Student: The target is a PepSY domain-containing protein from Rhodovarius crocodyli: MRRMLTIAGMGTLLLLGATHLAPAADDHERARRAFEAGEIRSLAEILTTVEERYLGRVIEAELEREDGIWQYEIKVQPPTGRPYKVEVNATTGEILRASGQAQERPR

The starting binder is a nanobody: EVQLVESGGGLVQAGGSLRLSCAASGSISNILAMGWYRQAPGKQRVVVASIDSFGFISYSNSVKGRFTISRDNAKNTVYLQMNSLKPEDTAVYYCWLLGIASGRYWGQGTQVTVSS

Structure prediction before any mutation:
Amino acid sequence: MRRMLTIAGMGTLLLLGATHLAPAADDHERARRAFEAGEIRSLAEILTTVEERYLGRVIEAELEREDGIWQYEIKVQPPTGRPYKVEVNATTGEILRASGQAQERPR
Amino acid sequence: EVQLVESGGGLVQAGGSLRLSCAASGSISNILAMGWYRQAPGKQRVVVASIDSFGFISYSNSVKGRFTISRDNAKNTVYLQMNSLKPEDTAVYYCWLLGIASGRYWGQGTQVTVSS
Repeated sequence: MRRMLTIAGMGTLLLLGATHLAPAADDHERARRAFEAGEIRSLAEILTTVEERYLGRVIEAELEREDGIWQYEIKVQPPTGRPYKVEVNATTGEILRASGQAQERPR
Repeated sequence: EVQLVESGGGLVQAGGSLRLSCAASGSISNILAMGWYRQAPGKQRVVVASIDSFGFISYSNSVKGRFTISRDNAKNTVYLQMNSLKPEDTAVYYCWLLGIASGRYWGQGTQVTVSS
């Protein structure tokens, strides 16, 4: 039985679903494999690093791959002001940048 | 407000097992992560295990292969199965939870004592 009987419906549905889900699903599965390989540090470790340096409550965490680097994007709600973001290298734990009105803890 | 209640601690001989539970109650919208810390006498609090919304599970090197973290999402409960216990595992074990917009919450802790 050739796939021509369902090509338009199955191919189009799978391609659209695969296109929308494949980038997101591929990124998610890629991230999982990287974590299992030891290339990504745990969220708990990263949150500890951020909370030691920055004032506020962590309210969101995203894991992204940019320019071949895995990074956590951590959104922090300070005691006063708007939320700001802290980007952390997920492999090394190094803080890459803080954007917005970031508020560092006193040393 | 979220409340965390730990249970399952106690006294056990070396080589034994314990299972800790931590139930979260109250208004919890989304949980980013849950896990366990421990603090031994005279030492700093250290991470033991965590499980997050990405599906990642992490253990400290000192407990890998002996401890297993798991979560029951329906009950907002996290468990720590502790096998092959050693005297150096003696500590107060704290549950923690990170919720979106709610911040980080801590339990009161449960004592685990491992005798030789």

With each chain numbered sequentially, rather than by an antibody scheme, how does it sit?

Tutor: In the binder's CDR2, Asp52 rests on target Leu43, Phe54 on Leu43, Ala61, Glu62, Leu63 and Tyr72, and Phe56 on Ala31, Arg32, Phe35 and Leu63. In CDR3, Trp96 meets target Ala44, Leu98 meets Leu47, and Arg104 forms a salt bridge with Glu51. All structures and binding changes here are computed, not measured.

Student: Is the A101G variant, in CDR3, predicted to bind more strongly or more weakly?

Tutor: Neither; it is about on par with the start, which we keep. Ala101 grazes target Ile59, whereas glycine's backbone hydrogen-bonds to target Arg57, without evident benefit.

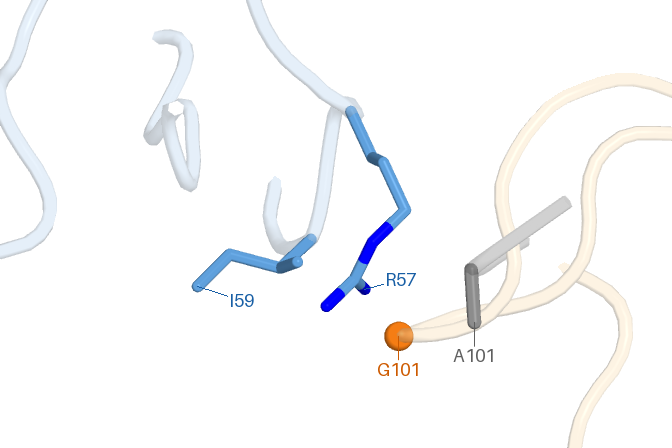
A101G near target Arg57 and Ile59, with the old side chain gray, the new orange and target residues blue. Each close-up shows one of several predicted models, with close polar atoms joined by dashes; the description keeps to bonds found in a majority of the models.

Student: Does D52S disrupt the modelled association?

Tutor: Yes. Asp52 lies against target Leu43, but with serine no reliable pose emerges. The shorter, uncharged side chain may fit that spot less well.

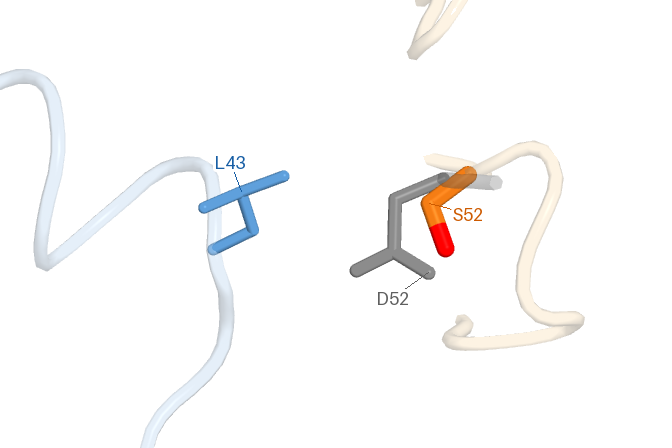
D52S overlaid beside target Leu43.

Student: Would G103W, in CDR3, make a stronger or weaker candidate?

Tutor: Weaker, the prediction suggests, and its placement is uncertain. Gly103 has no lasting target contact to lose, so perhaps the loop cannot accommodate tryptophan's bulk.

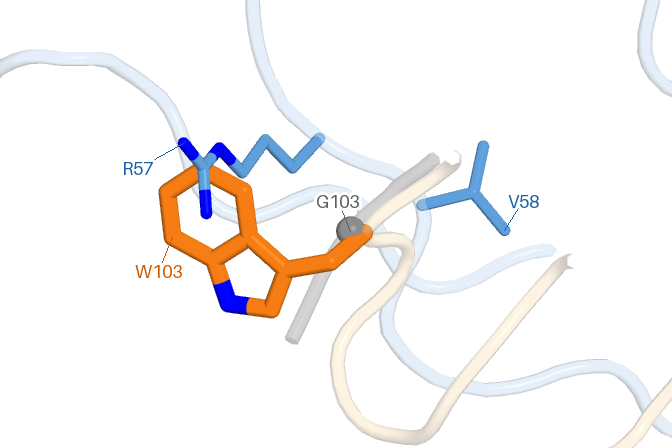
G103W overlaid near target Arg57 and Val58.

Student: Would you expect S102T, next door, to help engagement?

Tutor: No, predicted engagement seems unaffected. Serine and threonine both just brush target Arg57. Binder Phe56 loses contact with target Arg32, at no apparent cost.

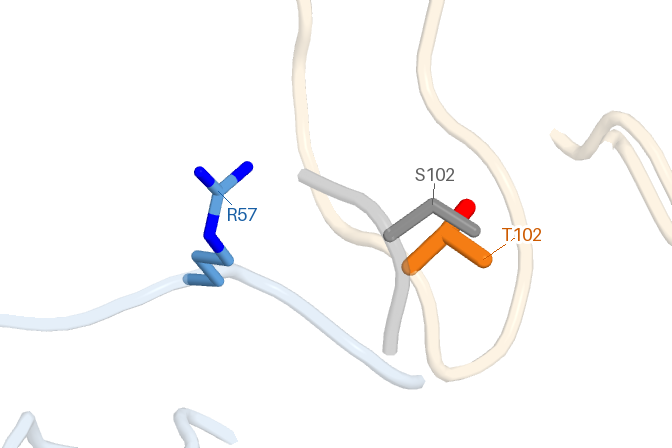
S102T beside target Arg57.

Student: Is the interaction likely to be reinforced by F56Y?

Tutor: No, it is predicted to be undermined, with no dependable pose. Phe56 occupies a largely nonpolar patch around target Ala31, Phe35 and Leu63, where an added hydroxyl may be unwelcome.

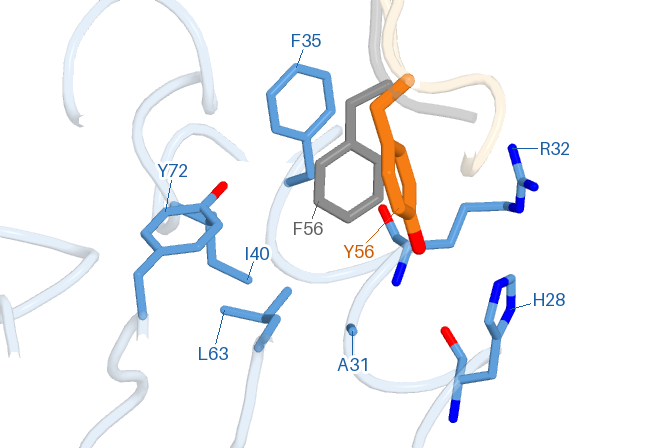
F56Y overlaid among target Ala31, Arg32, Phe35 and Leu63.

Student: Up, down or flat: predicted binding after F56W?

Tutor: Down, again without a convincing pose. Both replacements are larger than phenylalanine and add a polar group, so size or polarity could be responsible.

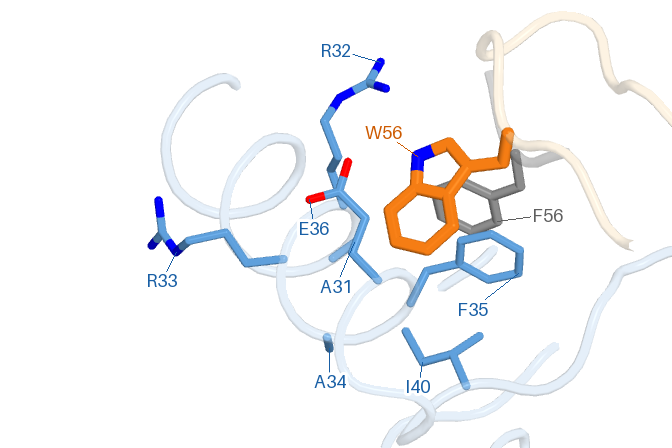
F56W overlaid near target Ala31, Arg32 and Phe35.

Student: Is the R104Y variant a stronger or weaker binder in the model?

Tutor: Weaker, and its position is unresolved. Tyrosine lacks the positive charge that pairs Arg104 with target Glu51, a plausible cause.

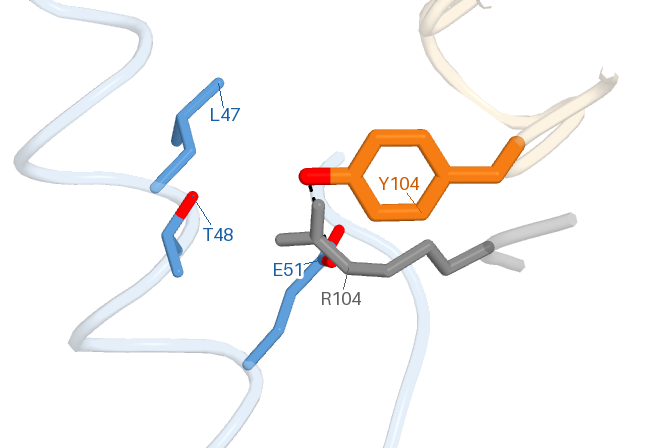
R104Y near target Leu47, Thr48 and Glu51.

Student: Does I100A, in CDR3, disrupt the predicted association?

Tutor: No, it promotes it, giving the best design so far. Ile100 only skims target Ile59, while alanine settles against it. Binder Leu32 now reaches target Val58, and Ala101 forms a backbone-to-backbone hydrogen bond with that same residue. The smaller side chain probably lets the loop approach this strand.

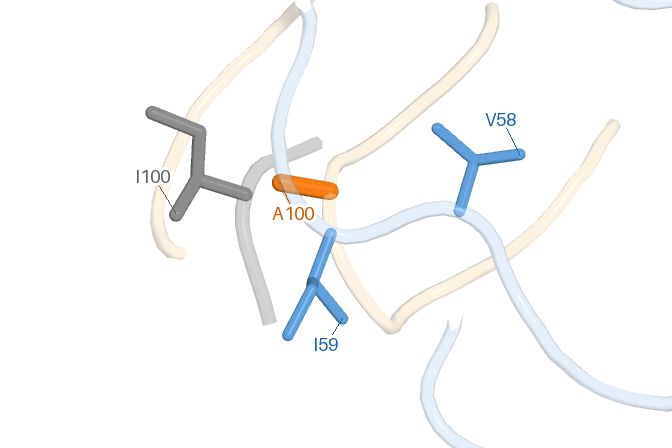
I100A beside target Val58 and Ile59.

Student: Building on I100A, would L32I in CDR1 make a stronger or weaker candidate?

Tutor: Weaker, by the prediction. The pose shifts, and Ile32 touches target Ile7 and Leu43 instead of Val58. Binder Asn30 gains hydrogen bonds to the backbone of target Ala8 and Gly9, but Ala101 loses its bond to Val58. Branching nearer the backbone may spoil the fit.

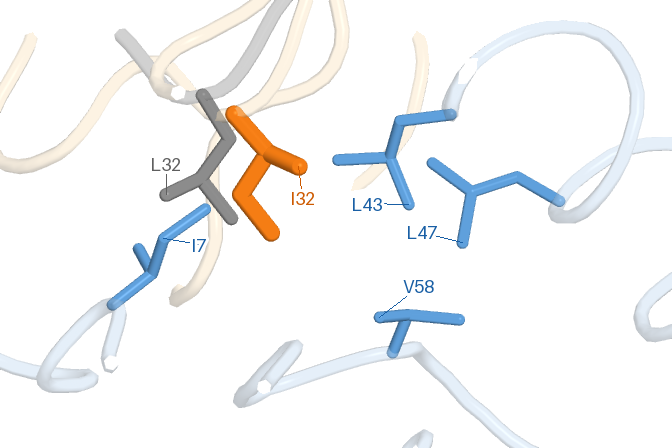
L32I overlaid with target Ile7, Leu43, Leu47 and Val58.

Student: Would you expect R104Y to help with I100A present?

Tutor: No, it should hinder engagement here too. Arginine's salt bridge to target Glu51 is forfeited, and no trustworthy pose is predicted.

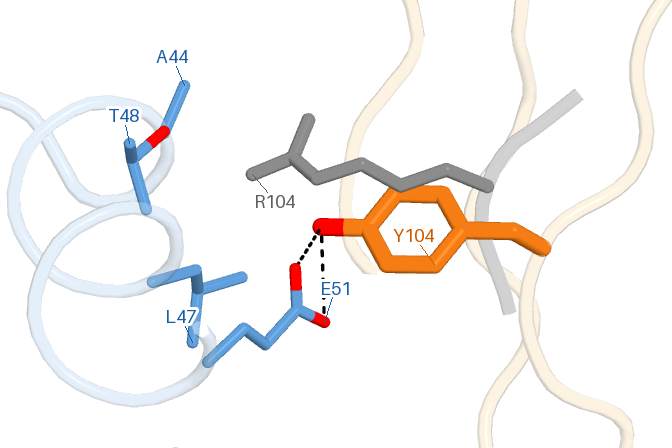
R104Y near target Ala44, Leu47, Thr48 and Glu51.

Student: Is S102N likely to reinforce the interaction?

Tutor: No, the model leaves it about as is, so we keep serine. Either residue hydrogen-bonds to target Arg57 through its backbone, which may explain the tolerance. Binder Phe54 also picks up target Leu5, to no clear effect.

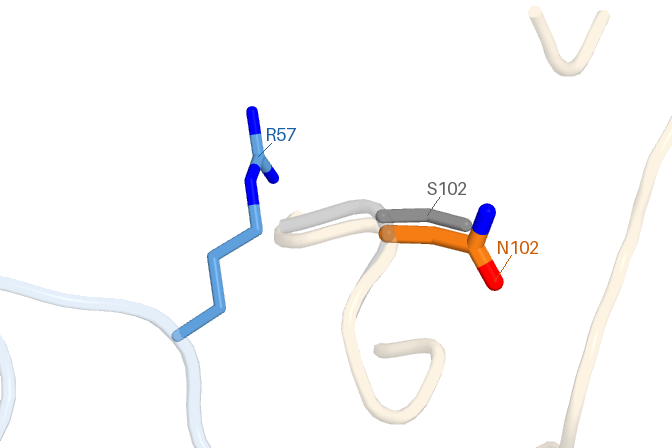
S102N beside target Arg57.

Student: Up, down or flat: predicted binding after adding A101G to I100A?

Tutor: Sharply up, making I100A/A101G the best design so far. Glycine keeps the backbone bonds to target Arg57 and Val58, while binder Ala33 gains contact with target Ala44, Phe56 with Ile40, and Leu98 with Glu51. This substitution is neutral in the starting design, so its flexibility or small size seems to pay only once Ala100 brings the loop close.

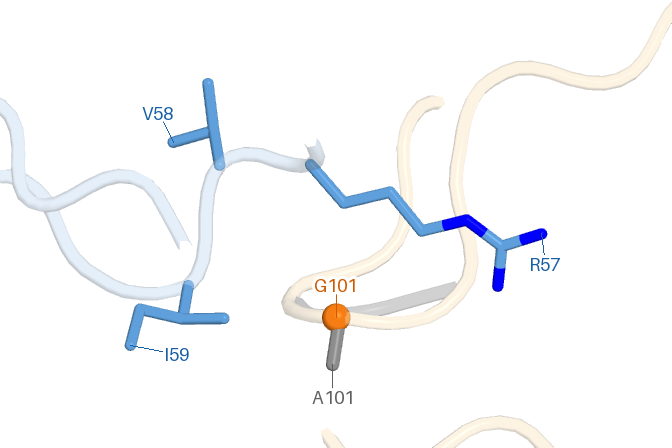
A101G alongside target Arg57, Val58 and Ile59.

Student: Is the A100Y variant predicted to be stronger or weaker than that design?

Tutor: Much weaker. Tyrosine lies on target Glu60 instead of Ile59, and the binder moves. Its Tyr37 gains a hydrogen bond to target Thr48, but Leu32 loses target Leu47 and Val58, and Ala33 loses Ala44. As with isoleucine, bulk seems to prevent a close fit.

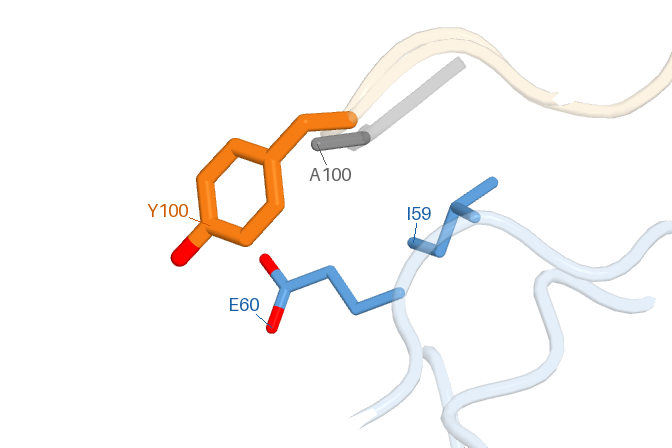
A100Y overlaid near target Ile59 and Glu60.

Student: Does R104A disrupt the modelled association?

Tutor: Yes, severely. The salt bridge to target Glu51 disappears, and alanine merely grazes Arg57. The pose changes, costing binder Gly101 its bond to Arg57 and Leu98 its contact with Glu51. Small and large uncharged replacements both fare worse, which points to the charge pair.

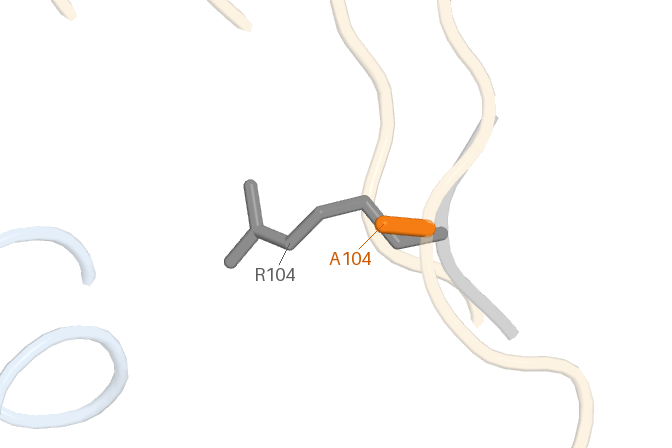
R104A overlaid, with no target residue close enough to draw.

Student: Would F54L make a stronger or weaker candidate?

Tutor: Weaker, the model suggests. Phe54 nestles among target Leu43, Glu62, Leu63 and Tyr72; leucine instead contacts target His28, hydrogen-bonding to it through the binder backbone. The whole binder shifts, and Leu32 and Ala33 lose their partners. That hydrophobic site apparently favors a broad, flat ring.

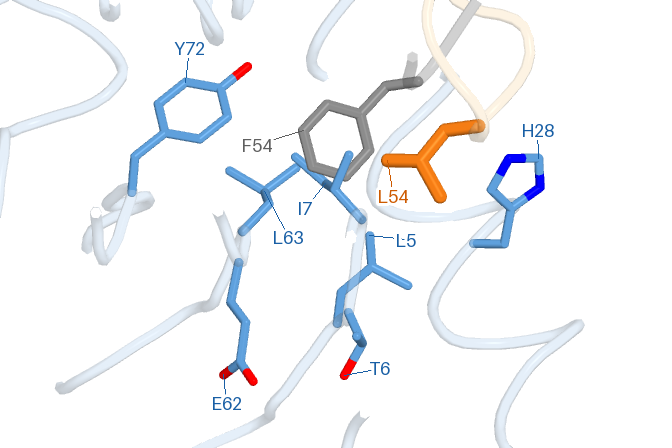
F54L with target His28, Glu62, Leu63 and Tyr72.

Student: Would you expect G101D to help engagement?

Tutor: No, it is predicted to hinder it greatly. Aspartate keeps the backbone bond to target Val58 and touches Ile59, but loses the bond to Arg57. Binder Ala33 also parts from target Ala44, and Leu98 from Glu51.

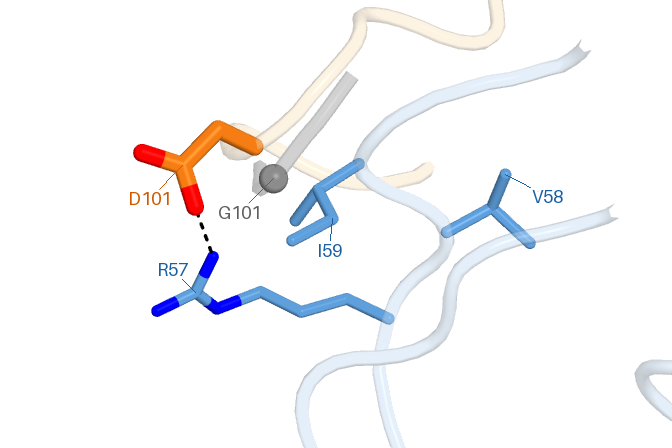
G101D alongside target Arg57, Val58 and Ile59.

Student: Is D52Y likely to reinforce the interaction?

Tutor: No, it is predicted to undermine it badly, leaving no credible pose. In the best design so far, Asp52 both touches target Leu43 and hydrogen-bonds to its backbone. Neither serine nor tyrosine does as well, suggesting that aspartate's reach and charge matter.

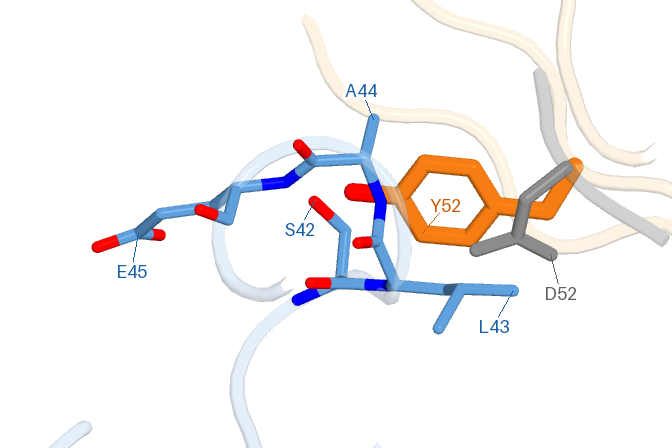
D52Y overlaid near target Ser42, Leu43, Ala44 and Glu45.

Student: Up, down or flat: predicted binding after G101Q?

Tutor: Far down. Glutamine keeps the bond to target Arg57 and touches Ile59, but loses the backbone pairing with Val58. The contacts of binder Ala33 with target Ala44 and Leu98 with Glu51 are absent, as with aspartate or alanine here. Any side chain may hold the binder slightly away.

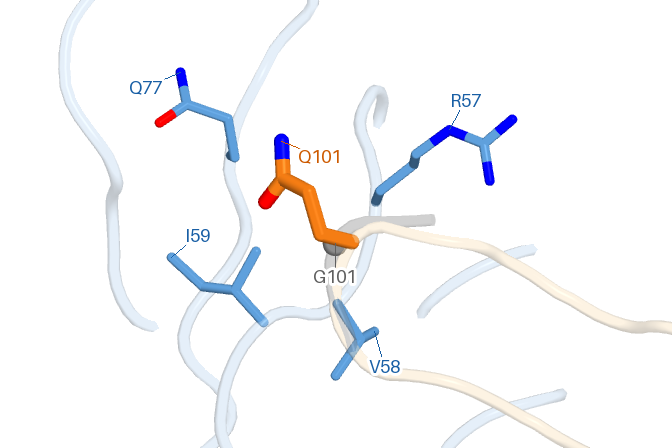
G101Q near target Arg57, Val58, Ile59 and Gln77.

Student: Is the L98Y variant predicted to bind more strongly or more weakly?

Tutor: Much more strongly, so it becomes the best design so far. Tyrosine retains leucine's contacts with target Leu47 and Glu51, reaches Val58 too, and hydrogen-bonds to its backbone. Spanning helix and strand this way seems to outweigh binder Phe56's lost contact with target Ile40.

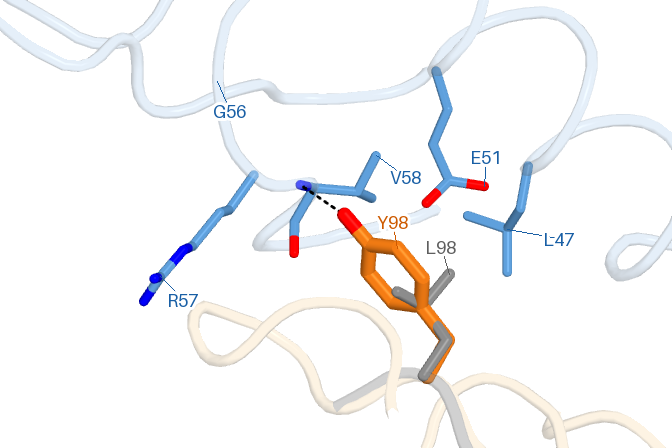
L98Y among target Leu47, Glu51 and Val58.

Student: Which design is best overall?

Tutor: L98Y/I100A/A101G, with a confidently modelled interface and far better predicted binding than the start. Its sequence is: EVQLVESGGGLVQAGGSLRLSCAASGSISNILAMGWYRQAPGKQRVVVASIDSFGFISYSNSVKGRFTISRDNAKNTVYLQMNSLKPEDTAVYYCWLYGAGSGRYWGQGTQVTVSS

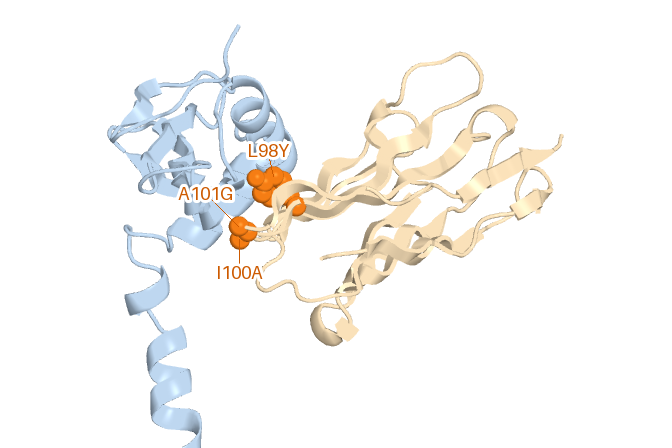
The final complex, with the target pale blue, the binder pale orange and the changed side chains as orange spheres.

Student: What does this target want from a binder?

Tutor: The predictions favor phenylalanine at binder positions 54 and 56, covering the hydrophobic surface around target Phe35, Leu43, Leu63 and Tyr72. They favor Asp52 at the backbone of target Leu43, and Arg104 paired with Glu51. Binder Ala33 and Trp96 rest on target Ala44, though neither is varied here.

Along the target's Arg57 to Ile59 strand, they favor a close approach: alanine at binder position 100, glycine at 101, leucine at 32, and a tyrosine at 98 that both packs and hydrogen-bonds. Position 102 tolerates the small polar alternatives tried. They disfavor bulk at 100 or 103, a side chain at 101, isoleucine at 32, leucine at 54, larger rings at 56, and giving up the charged residues at 52 and 104.